The target is Avd, a bacterial diversity-generating retroelement protein.

Target sequence: MKESPIFVKTYDYTKWLLEHTIKFPKSQRFVMAKRVEEAALNFHDLLLLAVKEDKDKKAVLNQASFELERLKHYMRLCKDLNIISLNQYEFSSKEIVGIGRLLGGWLKKLQ

Starting minibinder: MSELEREIESTFRQAQYVWDRIDEIEKELEEGGEDAGSEEKRRELAQLYAQLVALLGRADSLLDEFIESS

Predicted structure:
Amino acid sequence: MKESPIFVKTYDYTKWLLEHTIKFPKSQRFVMAKRVEEAALNFHDLLLLAVKEDKDKKAVLNQASFELERLKHYMRLCKDLNIISLNQYEFSSKEIVGIGRLLGGWLKKLQ
Amino acid sequence: MSELEREIESTFRQAQYVWDRIDEIEKELEEGGEDAGSEEKRRELAQLYAQLVALLGRADSLLDEFIESS
């Protein structure tokens, strides 16, 4: 049985993210890492909720889109503040764009 | 870099400085014996912890502003 691509990519990205946020400097780990981690975990939880939600599925996925946008903004700030490298930011951006395209496709199917 | 982003960076720098001082004083207390200097160091730690909590709270508020303005 094949797993949905959005769930595979979301799991892989979240794992990558957690492996890197653990290395943030102490002060930034308490505040910035928390924000980044929450956005990614909330996004994943909303995808899981959307699977079982019949009536409000579109609203749940729109909320997931907001969390993905938050994550994108926070990762850019992390790059601008030199908390992550340019290479790490480029990888993160590519993965977020790919996940966003899969989310957009899911939303389109609900029309 | 925006003014808000500069404030965020400055707040993180200040928090890191305070945290490093806390670590230094805690190390001194572990290496030293009990004396009158130990009580003064513990009072300074209490002040530094309060300062750190305030700085991390400020950083948290600035990040809310950052997302709202994005």

All structures and binding outcomes here are computed predictions, not laboratory measurements.

## Variant 1

Binding after F12H, W19Q and L63H is predicted to be weaker. In the starting design, binder F12 and L63 share the target's nonpolar V31 and M32, while binder W19 rests on target K26, S27 and F30. The variant has no reliable placement. Polar side chains probably suit V31 and M32 poorly, though the replacements cannot be judged separately.

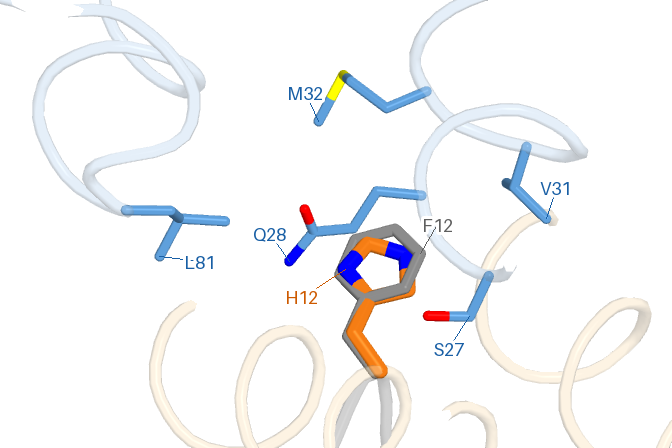
F12H is overlaid on the earlier pose near target V31, M32 and L81, with the old side chain gray, the new one orange and target residues blue. Only one of the repeated predictions is pictured each time, with dashes for its possible hydrogen bonds; some don't hold up in repeat predictions, and the text doesn't count them.

## Variant 2

The pair E9D and S70Q is predicted to outperform the starting design. The shorter D9 keeps the contact with target L81. Where binder S70 only leans on target H73, Q70 also hydrogen-bonds to H73 and R76, a plausible benefit of its longer reach. Both replacements are carried forward in what is now the current lead.

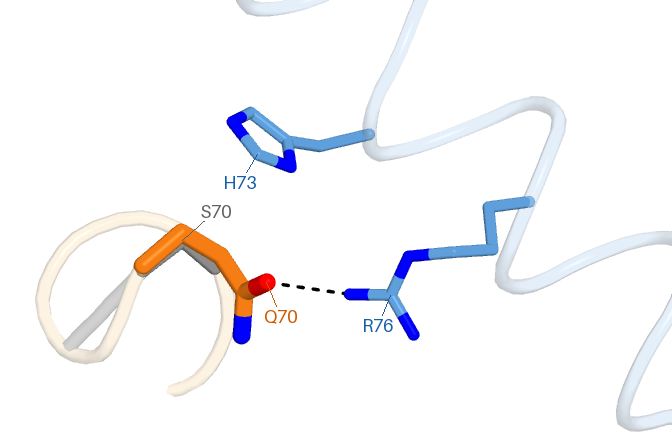
S70Q is shown with target H73 and R76.

## Variant 3

Between the current lead and a variant with E5R, D60E and L63I, the predicted advantage goes to the lead by a wide margin. The lead's E5 and D60 form salt bridges with target R76 and R35, respectively. No dependable pose emerges for the variant. Charge reversal beside R76 may be responsible, as may a longer acid or a differently branched side chain beside R35.

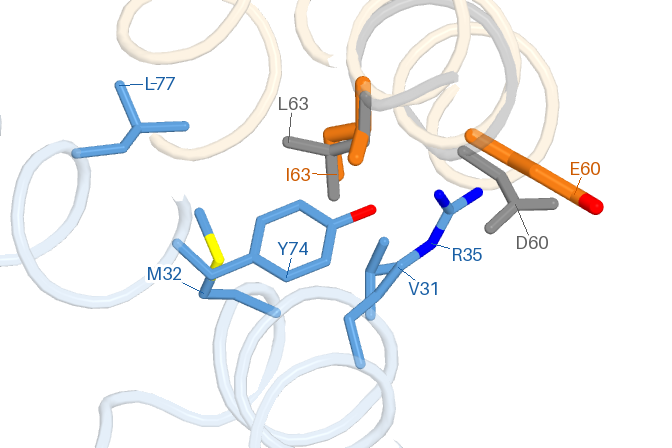
L63I and D60E are overlaid on the earlier pose near target M32 and R35.

## Variant 4

With A15M and L56V present, the binder's hold is predicted to loosen greatly. In the lead, A15 grazes target S27, and L56 lies against target S27, F30 and V31. The pair shifts bulk from the second helix to the first, but the resulting placement is too uncertain to explain the loss.

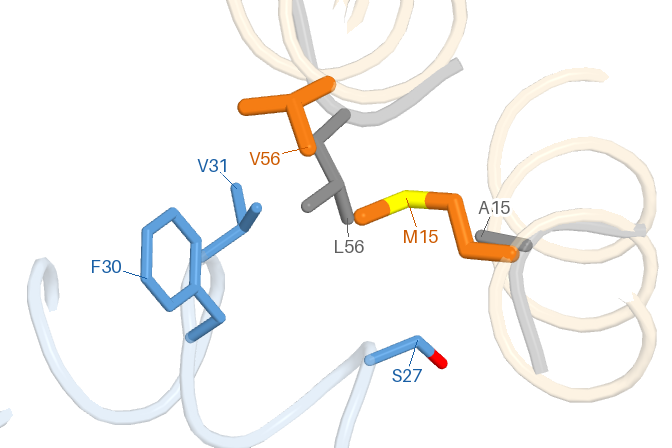
L56V and A15M are overlaid on the earlier pose near target S27, F30 and V31.

## Variant 5

The computed affinity of the K27D, A36G, I67M variant comes out far behind the current lead's. Binder K27 and A36 make no lasting target contact, whereas I67 sits against target R70 and Y74. The variant's pose is unresolved. Flexible methionine may fit less well, or aspartate and glycine may destabilize the binder's helices.

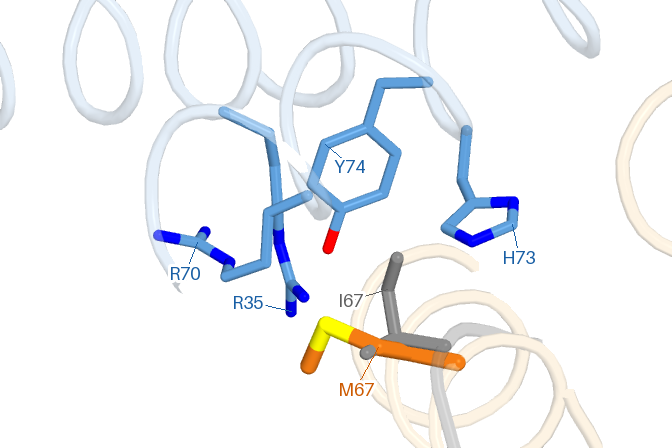
I67M is overlaid on the earlier pose near target R70 and Y74.

## Variant 6

The D9Q, D20E variant is modelled to bind much less tightly than the current lead. The lead's D9 touches target L81, and its D20 pairs with target K26. Both side chains lengthen and position 9 loses its charge, but without a trustworthy pose the contacts offer no explanation.

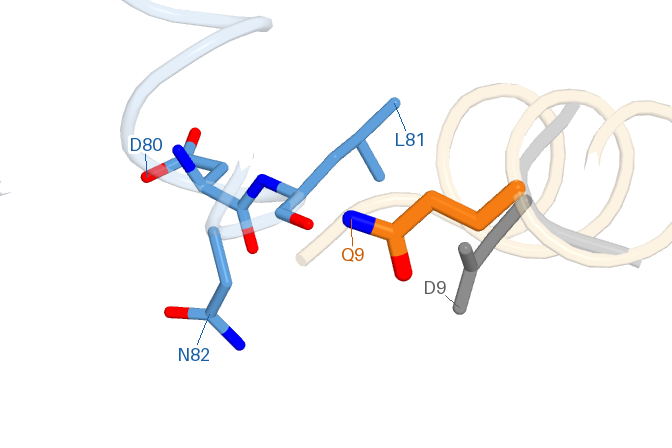
D9Q is overlaid on the earlier pose near target D80, L81 and N82.

## Variant 7

Predicted binding after F12W and L56K is weaker. Binder F12 nestles among target S27, Q28, V31, M32 and L81; W12 retains only M32, suggesting that the larger ring fits poorly. Binder K56 still touches target F30 but brings a positive charge close to target K34. The salt bridge from binder D20 to target K26 also disappears.

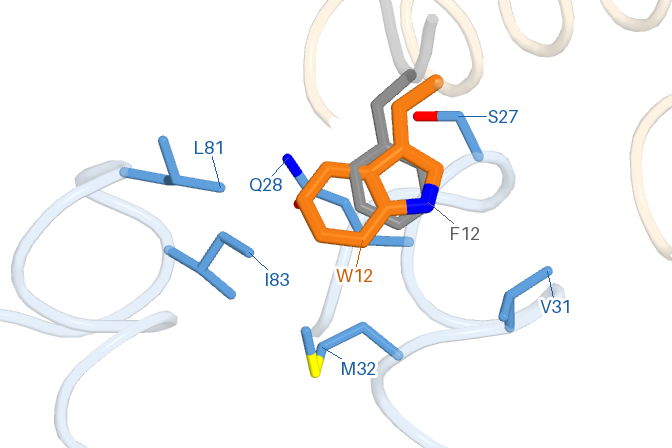
F12W is shown with target Q28, V31, M32 and L81.

## Variant 8

Together, I8V and L63N are predicted to underperform the current lead severely. Binder I8 only brushes target L77 and L81, while L63 presses against target M32 and R35. The variant cannot be placed with confidence. A short, polar asparagine is a poor partner for methionine, making L63N the likelier cause.

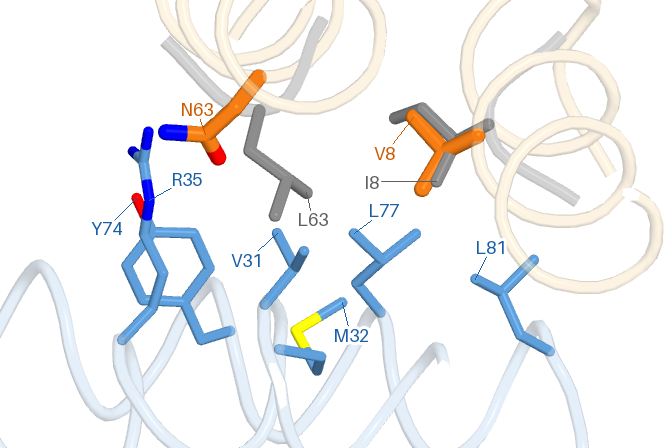
L63N and I8V are overlaid on the earlier pose near target M32, R35, L77 and L81.

## Variant 9

Comparing Q16W, L56D and D60Q with the current lead, the prediction strongly favors the lead. Its Q16 hydrogen-bonds to target S27 and the backbone of K26 and S27, its L56 covers target F30 and V31, and its D60 bridges to target R35. No convincing complex forms. Losing the amide's bonds and putting an acid on a nonpolar patch could both be costly.

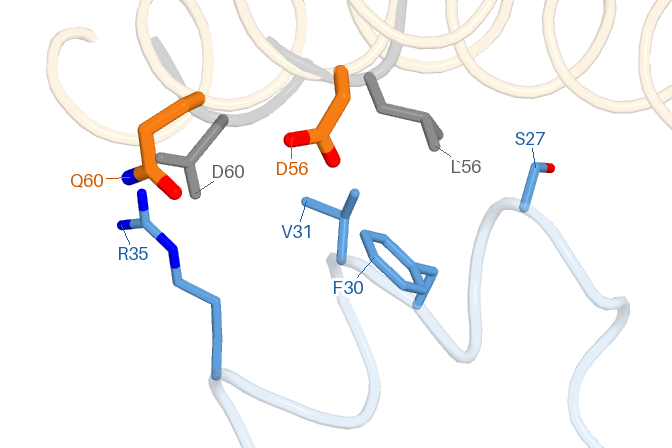
L56D and D60Q are overlaid on the earlier pose near target F30, V31 and R35.

## Variant 10

Given A15R and L63F, the binder's grip is expected to slacken sharply. Both add bulk: in the lead, A15 skims target S27 and L63 already meets target M32 and R35. The modelled arrangement is unreliable, so crowding by the rigid ring, or an unwelcome positive charge, remains conjecture.

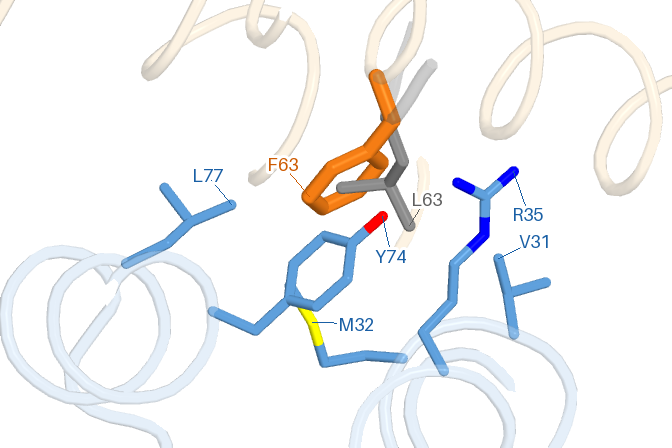
L63F is overlaid on the earlier pose near target M32, R35 and Y74.

## Variant 11

The predicted affinity of the F66Y, Q70I variant falls behind the current lead's. Binder Y66 preserves the packing on target H73 and L77 and adds a hydrogen bond to the H73 backbone. However, I70 cannot make glutamine's bonds to target H73 and R76, and binder E5 loses its salt bridge with R76. These losses apparently outweigh the gain.

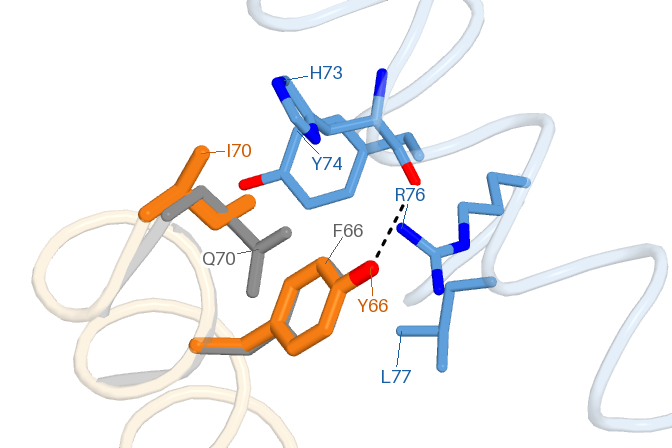
F66Y and Q70I are shown with target H73, R76 and L77.

## Variant 12

With A15M, Y49E and L56V, the complex is predicted to be tighter than the current lead's. Binder M15 settles against target S27, and the smaller V56 keeps only target F30. Binder A59 now reaches target V31 and binder F66 reaches target Y74, although F12 leaves target S27 and D20 parts from target K26.

Y49E is the sole difference from variant 4, so it accounts for the reversal in this background. Position 49 has no steady target contact before or after, so the contacts do not reveal why. All three replacements join the current lead.

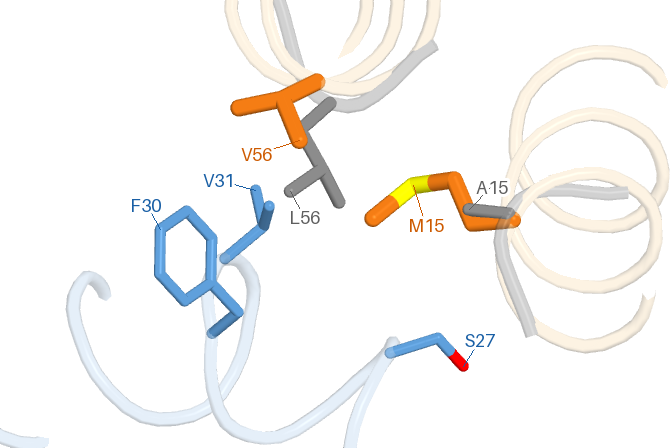
L56V and A15M are shown with target S27, F30 and V31.

## Variant 13

Binding after D23W, D64S and Q70V is predicted to be about the same, and the current lead stays. The binder adopts a different pose. Its salt bridges from D23 to target K26 and from D64 to target R35 give way to W23 resting on target Q28 and S64 on the target's F66, while V70 has no steady partner. The tie therefore says little about these replacements in the original pose.

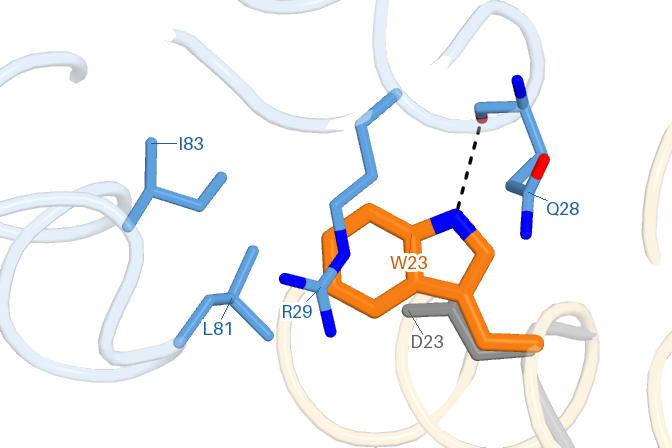
D23W is shown near target Q28, R29, L81 and I83, with the old binder overlaid on the new pose.

## Variant 14

The combination of V56G and F66N is predicted to perform far below the current lead. Binder G56 scarcely reaches target F30 and V31. Binder N66 offers a hydrogen bond to target H73 in place of a ring spread over H73, Y74 and L77. Binder D9, F12 and M15 lose contacts too, suggesting that removing nonpolar bulk loosens both helices.

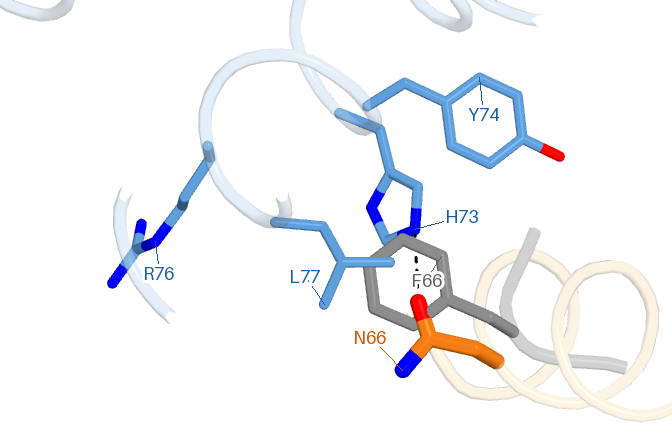
F66N is shown with target H73, Y74 and L77.

## Variant 15

Set against D64E and Q70D, the current lead has a large predicted advantage. Binder E64 maintains the salt bridge with target R35. Binder D70 still bonds to target H73 but misses R76 despite its complementary charge, perhaps because it is too short. That alone hardly explains so large a drop.

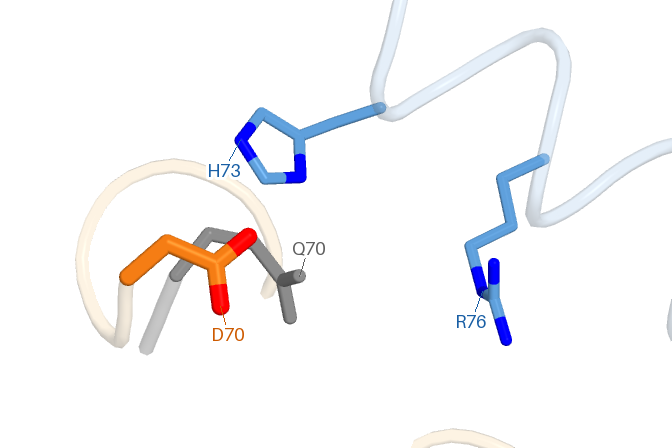
Q70D is shown with target H73 and R76.

## Variant 16

When D23M, F66L and Q70L are present, the predicted hold weakens considerably. The variant finds no well-defined position. Its side chains cannot reproduce the lead's salt bridge to target K26 or hydrogen bonds to target H73 and R76, and leucine offers target H73, Y74 and L77 less surface than phenylalanine. Any of these may contribute.

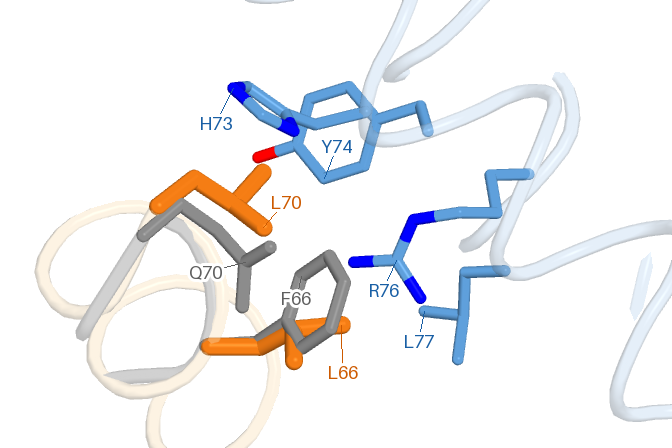
F66L and Q70L are overlaid on the earlier pose near target H73, Y74, R76 and L77.

## Variant 17

The modelled affinity of the W19A, D60H variant comes out ahead of the current lead's. Binder A19 gives up tryptophan's packing on target K26, S27 and F30, leaving a faint touch on S27. Binder H60 trades the salt bridge with target R35 for a hydrogen bond, keeps the backbone bond to R35, and adds packing on target V31 and a bond to the backbone of target F30.

Binder M15 and V56 also close onto V31, with V56 leaving F30, and binder I8 meets target L77. A ring that both packs and hydrogen-bonds plausibly suits this mixed surface, though removing tryptophan may help too. Both replacements are carried into the current lead.

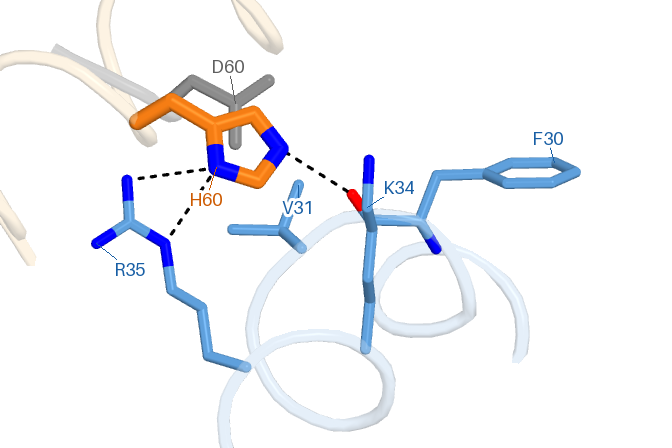
D60H is shown with target F30, V31 and R35.

## Variant 18

The M15A, I67L variant is predicted to bind far less tightly than the current lead. Binder A15 abandons target V31 and merely grazes S27. Binder L67 keeps target R70 and Y74 and adds H73, but H60 loses its bond to the target F30 backbone and Q70 its bond to H73. Despite new packing elsewhere, the shift seems to disturb useful hydrogen bonds.

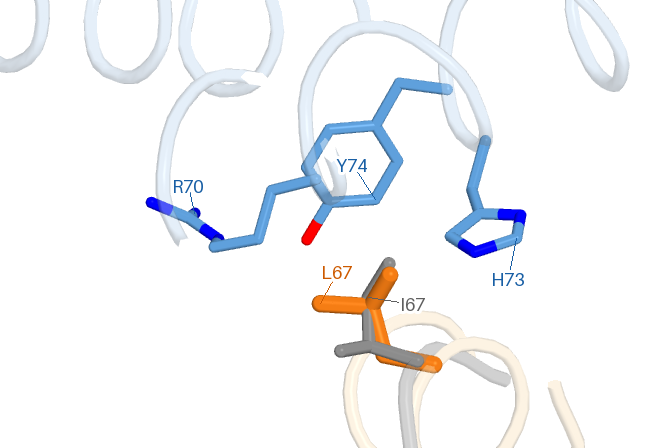
I67L is shown with target R70, H73 and Y74.

## Variant 19

Binding after L63M and Q70L is predicted to be much weaker. Binder M63 retains target M32, R35 and Y74 and extends to L77, which binder I8 no longer touches. Binder L70 leans on target H73 but cannot hydrogen-bond to it or to R76. As in variant 11, added contact does not appear to compensate for losing glutamine's bonds.

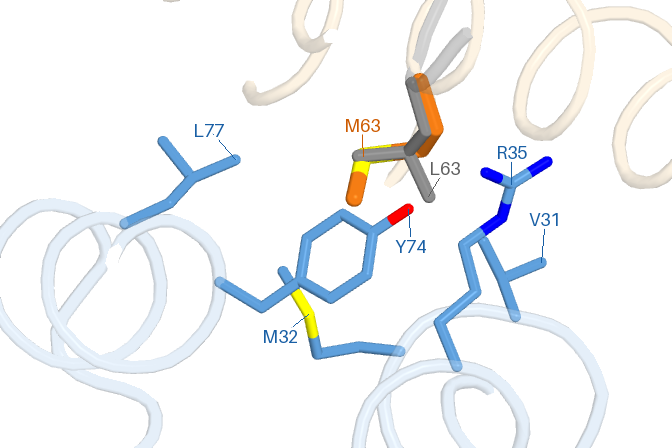
L63M is shown with target M32, R35, Y74 and L77.

## What the predictions favor

The best design overall is variant 17, which carries E9D, A15M, W19A, Y49E, L56V, D60H and S70Q. Its interface is modelled with confidence, and its predicted binding is far better than the starting design's.

Final sequence: MSELEREIDSTFRQMQYVADRIDEIEKELEEGGEDAGSEEKRRELAQLEAQLVALVGRAHSLLDEFIESQ

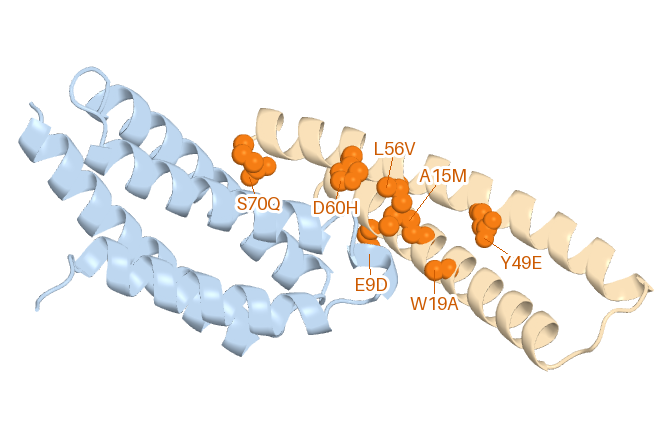
The final complex shows the target in pale blue, the binder in pale orange and side chains that differ from the start as orange spheres.

The predictions favor a closely fitted nonpolar center. Binder F12 covers target V31, M32 and L81, while M15, V56 and A59 gather around V31. Binder L63 meets target M32, R35 and Y74, and binder F66 and I67 continue across target H73, L77, R70 and Y74. Every variant that replaces F12, L63, F66 or I67 fares worse, although always with other replacements present.

Around that center, the target appears to want polar groups of the right reach: binder Q16 for target S27, H60 for target R35 and the F30 backbone, and Q70 for target H73 and R76. Binder acids E5, D23 and D64 answer target R76, K26 and R35, respectively. Tryptophan at binder position 19 is dispensable alongside H60, and glutamate at 49 helps alongside M15 and V56 without a steady target contact.

The predictions argue against polar or oversized side chains at binder positions 12 and 63, charge or glycine at 56, loss of the ring at 66, and a nonpolar or shortened side chain at 70 in this pose. These preferences come from combined replacements and may depend on the surrounding sequence.